# Shaping a minibinder against an SseB N-terminal domain protein

A tryptophan projects from one helix of the target, an SseB protein N-terminal domain-containing protein from Microbacterium, offering a broad aromatic face to a 63-residue minibinder. All structures and binding effects described here are computed predictions, not measurements.

Target sequence: MSDAPVVEIAITRARQRQLTMQTVLWTMAASTLFVPSAEEPGESFANFRPVYFPKGGIEMLAVYSTPAAAGAVSQLAPWMVTLTGSQIVRMMPRDKGLVLNPGSTEGFDIEPEGLKVLREEISVHTS

Starting binder: SRLEKILKSSKTLLEATEKMQELPSEDEIDEYFEVVEKGVKDHYKENGFKSSNETWEKLLKLN

The predicted pose of the binder on its target:
Amino acid sequence: MSDAPVVEIAITRARQRQLTMQTVLWTMAASTLFVPSAEEPGESFANFRPVYFPKGGIEMLAVYSTPAAAGAVSQLAPWMVTLTGSQIVRMMPRDKGLVLNPGSTEGFDIEPEGLKVLREEISVHTS
Amino acid sequence: SRLEKILKSSKTLLEATEKMQELPSEDEIDEYFEVVEKGVKDHYKENGFKSSNETWEKLLKLN
Repeated sequence: MSDAPVVEIAITRARQRQLTMQTVLWTMAASTLFVPSAEEPGESFANFRPVYFPKGGIEMLAVYSTPAAAGAVSQLAPWMVTLTGSQIVRMMPRDKGLVLNPGSTEGFDIEPEGLKVLREEISVHTS
Repeated sequence: SRLEKILKSSKTLLEATEKMQELPSEDEIDEYFEVVEKGVKDHYKENGFKSSNETWEKLLKLN
């Protein structure tokens, strides 16, 4: 087995129908991911300038499983913010989508509607 | 197993999944997915969430 991140392995297995999409989703939410920024974000993320890819009139936040996966995007956005998938989903603008590893077979996208459902399902409310 | 103990001892499924991803060997990857899948099923049952694997096949688009 390669030293691929667990989220990449999850995607490969789901493509082969050996793993549910829900398990991919929860694996991503728990994974440490990398978000390129055009500026050094600073302590409060004040200068956080993430990269978006357009898809059908929606801006898709570019997120990567490893820093190397960013490829040429690192030249435009050389600072890597390290966050878990759940942190990214909770902090990102509500009208944007998320694309993991754009252009790679070991990736996926999820549009704003899906991210809303995810946020609800990963929140734990005990009362 | 170690992974099952993590699932049972964690306050949330997200916390458990984060801890389980500190995998020391390839041998634990299969068990990781089995334990997480069980945890997800139980989480959905306990909270009454209506989304299913089929729901997520539509909302999450593999590249």

That tryptophan is target Trp26, initially touched by binder Leu13, Val40 and His43. Each round makes two substitutions in the incumbent, the best binder so far, so each outcome belongs to the pair.

## Round 1: Thr17 to Phe, Leu23 to Ser

Here the binder carries Thr17 to Phe and Leu23 to Ser, and is predicted to outperform the starting design. Thr17 rests on target Ala30, whereas Phe17 reaches target Trp26, plausibly burying more nonpolar surface. Ser23 gives up only a glancing touch on target Val6. Both substitutions are kept, despite lost hydrogen bonds to target Thr20 and Thr27.

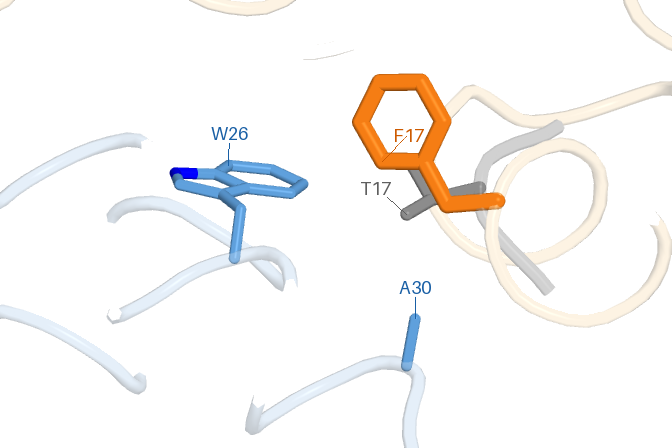
Thr17 to Phe beside target Trp26 and Ala30, with the old side chain gray, the new one orange and target residues blue. Here and below, any dashes link polar atoms that lie close in one sampled model; only those that persist from model to model count as bonds in the text.

## Round 2: His43 to Tyr, Asn47 to Tyr

Assessed with His43 to Tyr and Asn47 to Tyr, the binder is expected to outperform the incumbent. Tyr43 retains the histidine's packing on target Trp26 and its hydrogen bond to the target Glu121 backbone. Where Asn47 only grazes target Val124, Tyr47 lies against target His125, perhaps usefully extending the interface. Both tyrosines carry forward.

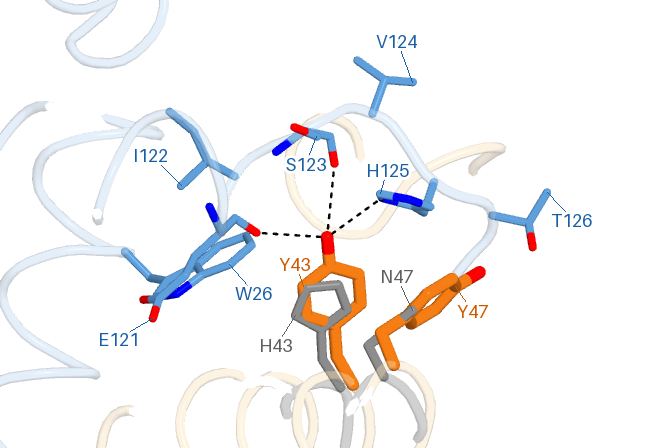
His43 to Tyr and Asn47 to Tyr near target Trp26, Glu121, Val124 and His125.

## Round 3: Thr12 to Ser, Thr55 to Phe

With Thr12 to Ser and Thr55 to Phe installed, the design is predicted to be an inferior binder. Serine lacks threonine's methyl group and loses its hold on target His125. Phe55 gains a contact with target Val117, but binder Tyr32 stops packing against target Thr27. The losses may outweigh the gains, and the incumbent stays.

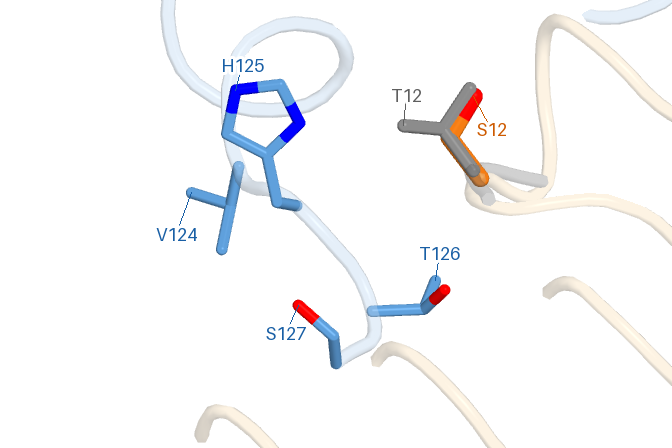
Thr12 to Ser near target Val124 and His125.

## Round 4: Phe17 to Ile, Val40 to Leu

Once Phe17 to Ile and Val40 to Leu are made, the modelled interaction stays about as strong as the incumbent's. Both positions still touch target Trp26, while Ile17 adds target Ala30 and Leu40 adds target Gln22 and Thr23. The wider contact brings no clear benefit, and neither is adopted.

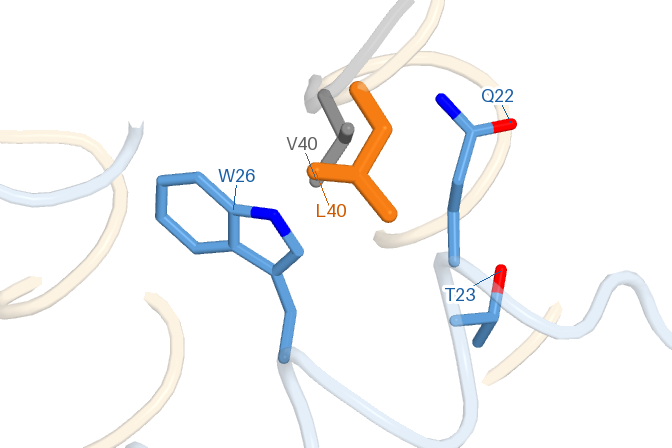
Val40 to Leu beside target Gln22, Thr23 and Trp26.

## Round 5: Phe49 to Tyr, Leu59 to Gln

Carrying Phe49 to Tyr and Leu59 to Gln, the binder is predicted to fall far short of the incumbent. Tyr49 stays on target Glu121. Gln59 keeps leucine's contact with target Gly114 and adds hydrogen bonds to the target backbone, while binder Tyr44 loses its packing on target Trp26. Both substitutions add polar groups, which may be costly to strip of water. The pair is discarded.

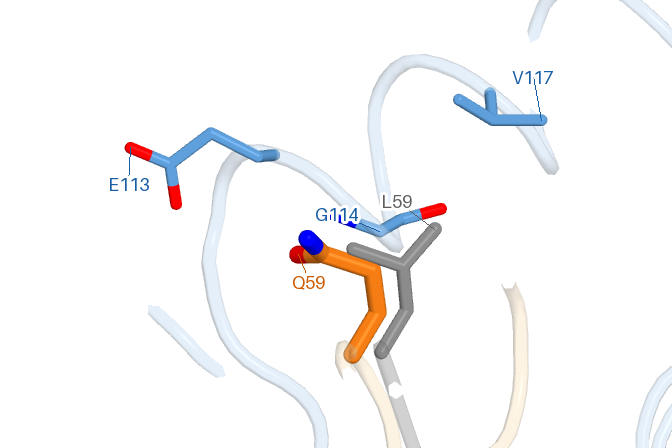
Leu59 to Gln beside target Glu113, Gly114 and Val117.

## Round 6: Phe49 to Asn, Asn63 to Tyr

Assessed with Phe49 to Asn and Asn63 to Tyr, the binder is computed to underperform by a wide margin. Asn49 abandons the ring's packing on target Glu120 and Glu121. Tyr63 reaches target Val99 and Pro102 but forfeits asparagine's hydrogen bonds to the backbone of target Asn101 and Ser104. Either loss could matter, and the incumbent stands.

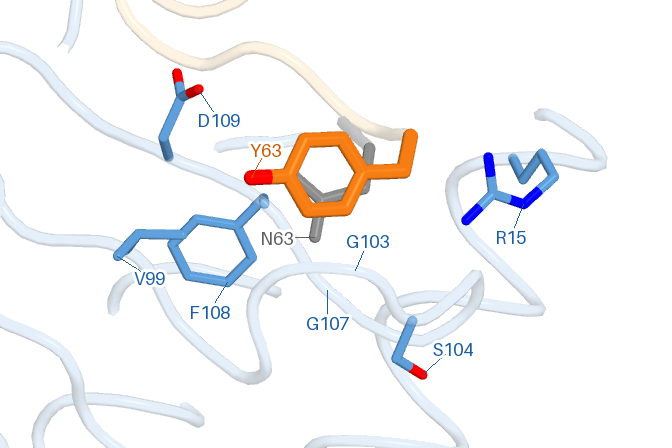
Asn63 to Tyr among target Arg15, Val99, Ser104 and Phe108.

## Round 7: Phe17 to Ile, Pro24 to Met

With Phe17 to Ile and Pro24 to Met installed, the prediction is a superior binder. Ile17 again spans target Trp26 and Ala30, and the long, flexible Met24 settles on target Val6, which proline scarcely reaches. Since Ile17 brings no gain alongside Leu40, methionine may be the contributor, though neither is tested alone. Both are kept.

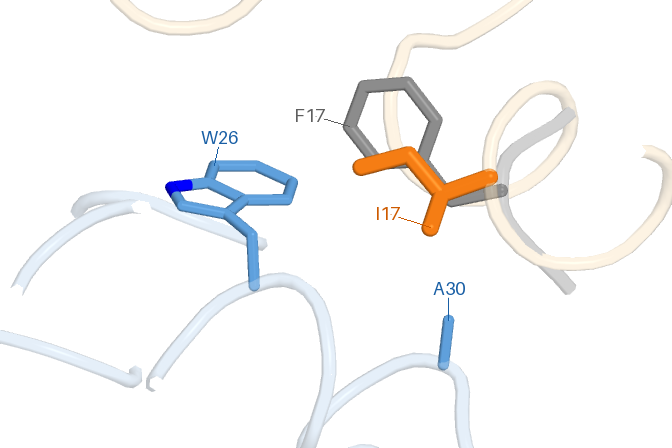
Phe17 to Ile beside target Trp26 and Ala30.

## Round 8: Glu37 to Tyr, Asn63 to Leu

Once Glu37 to Tyr and Asn63 to Leu are made, the predicted interaction is severely undermined. The variant cannot be placed reliably, so its contacts are unknown. In the incumbent, Glu37 hydrogen-bonds to target Thr20, and Asn63 to target Asn101 and Ser104. Removing both polar anchors is a plausible cause, and the pair is dropped.

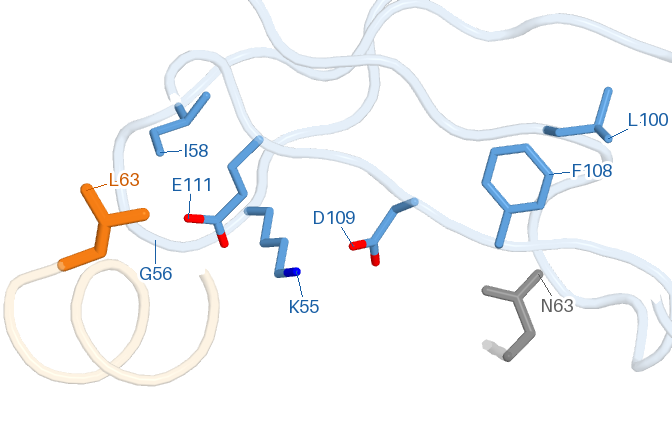
Asn63 to Leu, laid onto the incumbent's pose, near target Leu100, Phe108 and Asp109.

## Round 9: Leu13 to His, Val36 to Ile

This binder carries Leu13 to His and Val36 to Ile, and is expected to underperform the incumbent. Position 13 still meets target Trp26 and position 36 target Thr23, so their contacts explain little. Polar histidine may cover the tryptophan less well than leucine. Neither is kept.

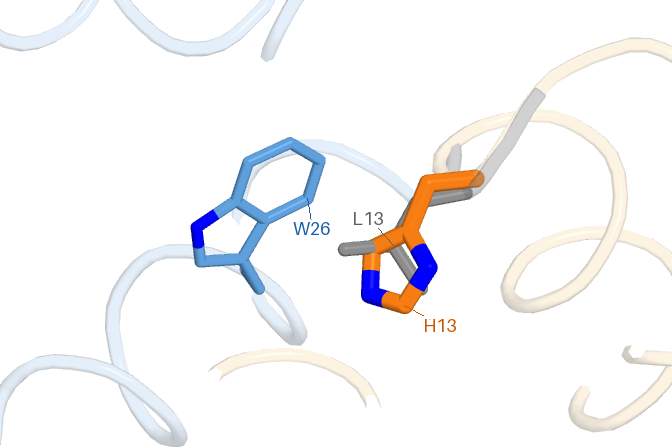
Leu13 to His beside target Trp26.

## Round 10: Glu18 to Tyr, Val40 to Ile

Assessed with Glu18 to Tyr and Val40 to Ile, the binder is predicted to perform like the incumbent. Tyr18 touches target Ala30 just as glutamate does. Ile40, like leucine earlier, adds target Gln22 and Thr23 without evident reward, suggesting valine is already large enough. The incumbent remains.

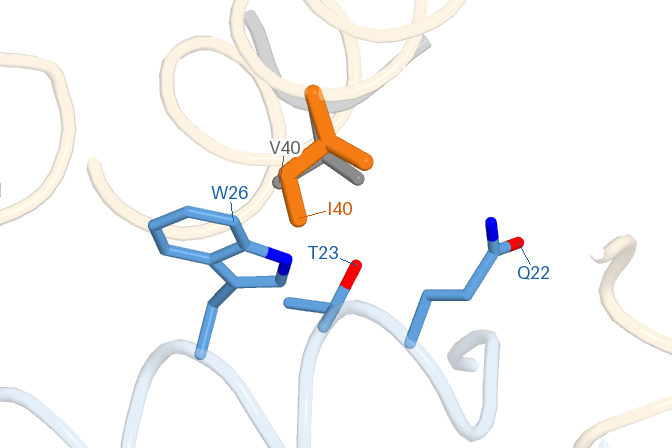
Val40 to Ile beside target Gln22, Thr23 and Trp26.

## Round 11: Tyr47 to Leu, Asn63 to Val

With Tyr47 to Leu and Asn63 to Val installed, the design is modelled as an inferior binder. Leu47 keeps target Val124 but loses His125. Val63 preserves a main-chain hydrogen bond to target Arg15, yet its hydrocarbon side chain cannot bond to target Asn101 or Ser104. Both are set aside.

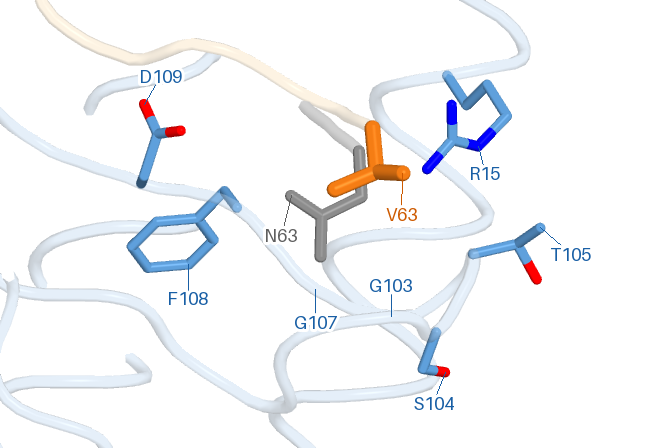
Asn63 to Val among target Arg15, Ser104, Gly107 and Phe108.

## Round 12: Leu14 to Lys, Leu62 to Phe

Once Leu14 to Lys and Leu62 to Phe are made, the computed interaction weakens. Leu14 covers target Trp26, Ala29 and Ala30, whereas charged lysine merely brushes Ala30. Phe62 adds target Ile11 and Ala14, apparently without making up for the uncovered patch. The incumbent holds.

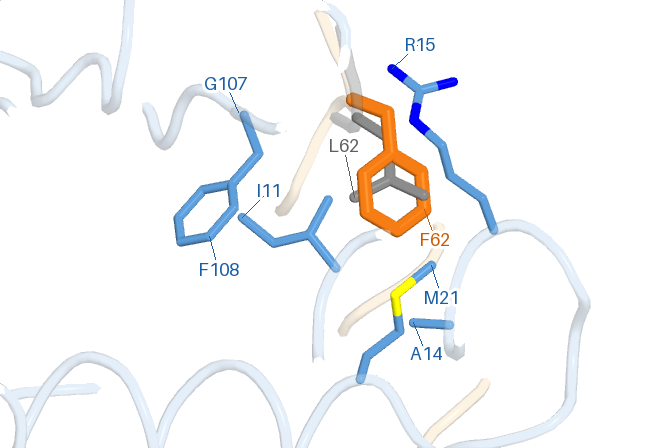
Leu62 to Phe among target Ile11, Ala14, Arg15 and Met21.

## Round 13: Glu37 to Asp, Leu60 to Phe

Carrying Glu37 to Asp and Leu60 to Phe, the binder is predicted to underperform the incumbent. The shorter Asp37 bonds to target Thr20 and Thr23 but misses the Thr20 backbone. Phe60 adds target Met21 and Val24, while binder Asn53 and Asn63 each lose a hydrogen bond, possibly because the ring crowds them. Neither carries forward.

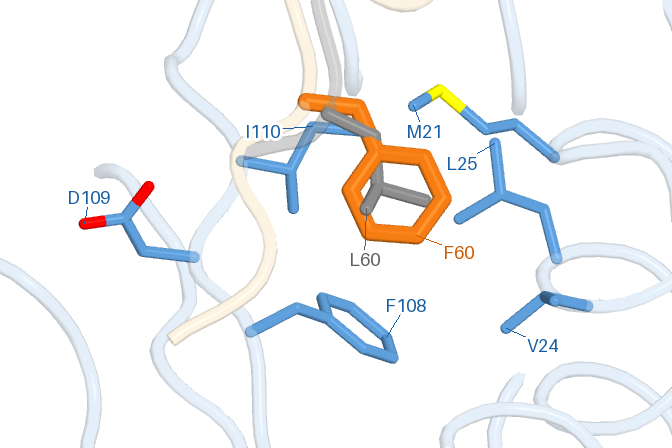
Leu60 to Phe among target Met21, Val24, Leu25 and Phe108.

## Round 14: Gln21 to Ile, Phe49 to Ile

Assessed with Gln21 to Ile and Phe49 to Ile, the binder is expected to outperform the incumbent. Ile21 surrenders hydrogen bonds to target Thr27 and Ser31 but keeps target Val6 and Ala30, nonpolar neighbors that may suit it better. Ile49 retains target Glu121 and Val124, and binder Trp56 and Leu59 gain packing. Both are adopted.

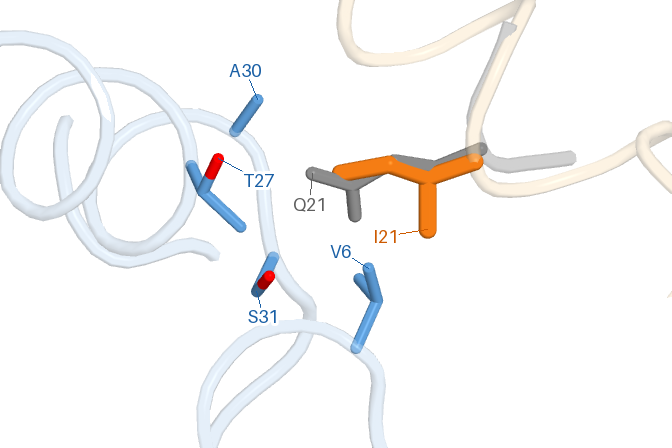
Gln21 to Ile among target Val6, Thr27, Ala30 and Ser31.

## Round 15: Phe33 to Trp, Leu60 to His

With Phe33 to Trp and Leu60 to His installed, the prediction is a far inferior binder. No trustworthy arrangement of the complex emerges. In the incumbent, Phe33 nestles among target Val6, Ile9, Ala10, Arg13 and Leu19, where tryptophan may not fit. Leu60 meets target Leu25 and Phe108, probably too oily a setting for histidine. Both are rejected.

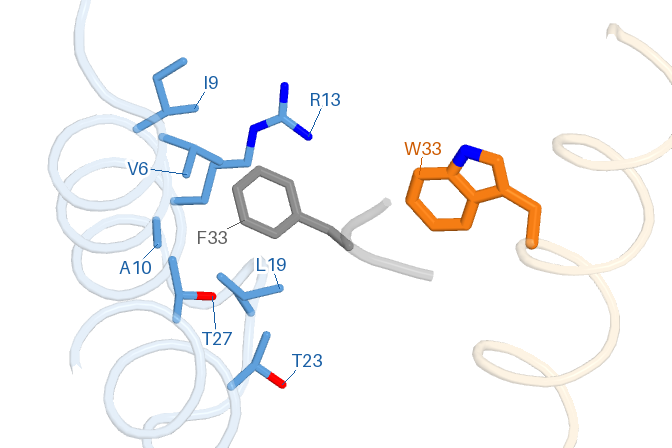
Phe33 to Trp, laid onto the incumbent's pose, among target Val6, Ile9, Ala10, Arg13 and Leu19.

## Round 16: Thr12 to Asn, Tyr44 to Ile

Once Thr12 to Asn and Tyr44 to Ile are made, the modelled interaction is undermined. Asn12 lets go of target His125. Ile44 still touches target Gln22 and Glu121, but leaves target Trp26 and lacks the hydroxyl that bonds to Trp26 and Glu121. Either loss could explain the decline, and the incumbent stays.

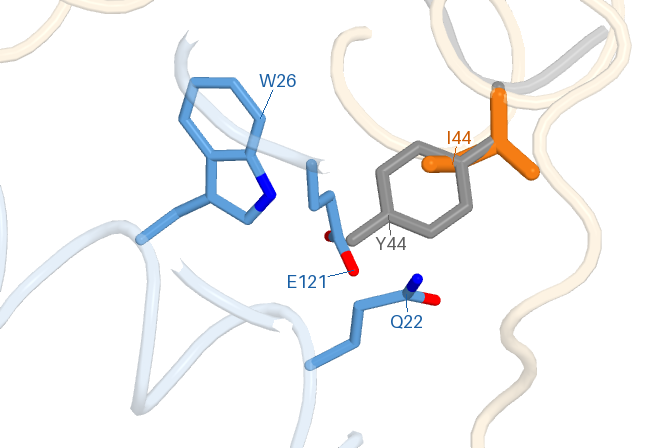
Tyr44 to Ile beside target Gln22, Trp26 and Glu121.

## The resulting design

The best design combines rounds 1, 2, 7 and 14. It has a confidently modelled interface and is predicted to bind far better than the start.

Final binder: SRLEKILKSSKTLLEAIEKMIESMSEDEIDEYFEVVEKGVKDYYKEYGIKSSNETWEKLLKLN

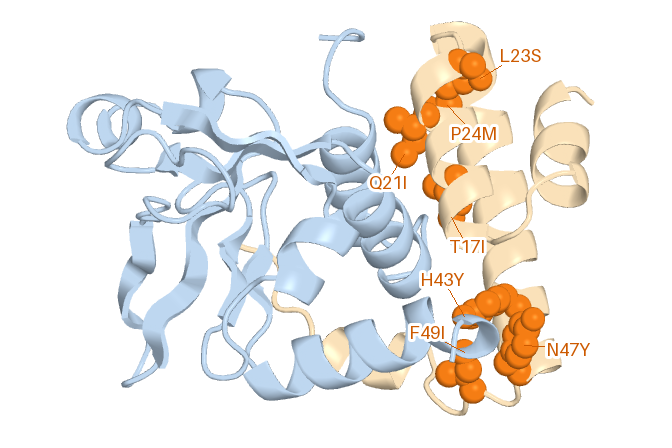
The final complex, target pale blue and binder pale orange, with side chains that differ from the start as orange spheres.

## What this target wants

The predictions favor nonpolar cover over target Trp26, Ala30 and Val6, supplied by binder Leu13, Leu14, Ile17, Ile21, Met24 and Val40. Around target Glu121 to His125, they favor binder tyrosines at 43, 44 and 47, threonine at 12 and a nonpolar residue at 49. Binder Phe33 and Leu60 fill hydrophobic patches. Binder Trp56 packs extensively and Asp30 pairs with target Arg13, though neither is varied.

Polar side chains appear most useful where they reach specific partners: binder Glu37 at target Thr20, binder Tyr44 at target Trp26 and Glu121, and binder Asn63 at the backbone of target Asn101 and Ser104.

With the caution that every substitution has a partner, the predictions argue against polar replacements for binder leucines 13, 14, 59 and 60, larger rings at 33 and 60, and giving up Asn63. Added contacts alone are no assurance of better predicted binding.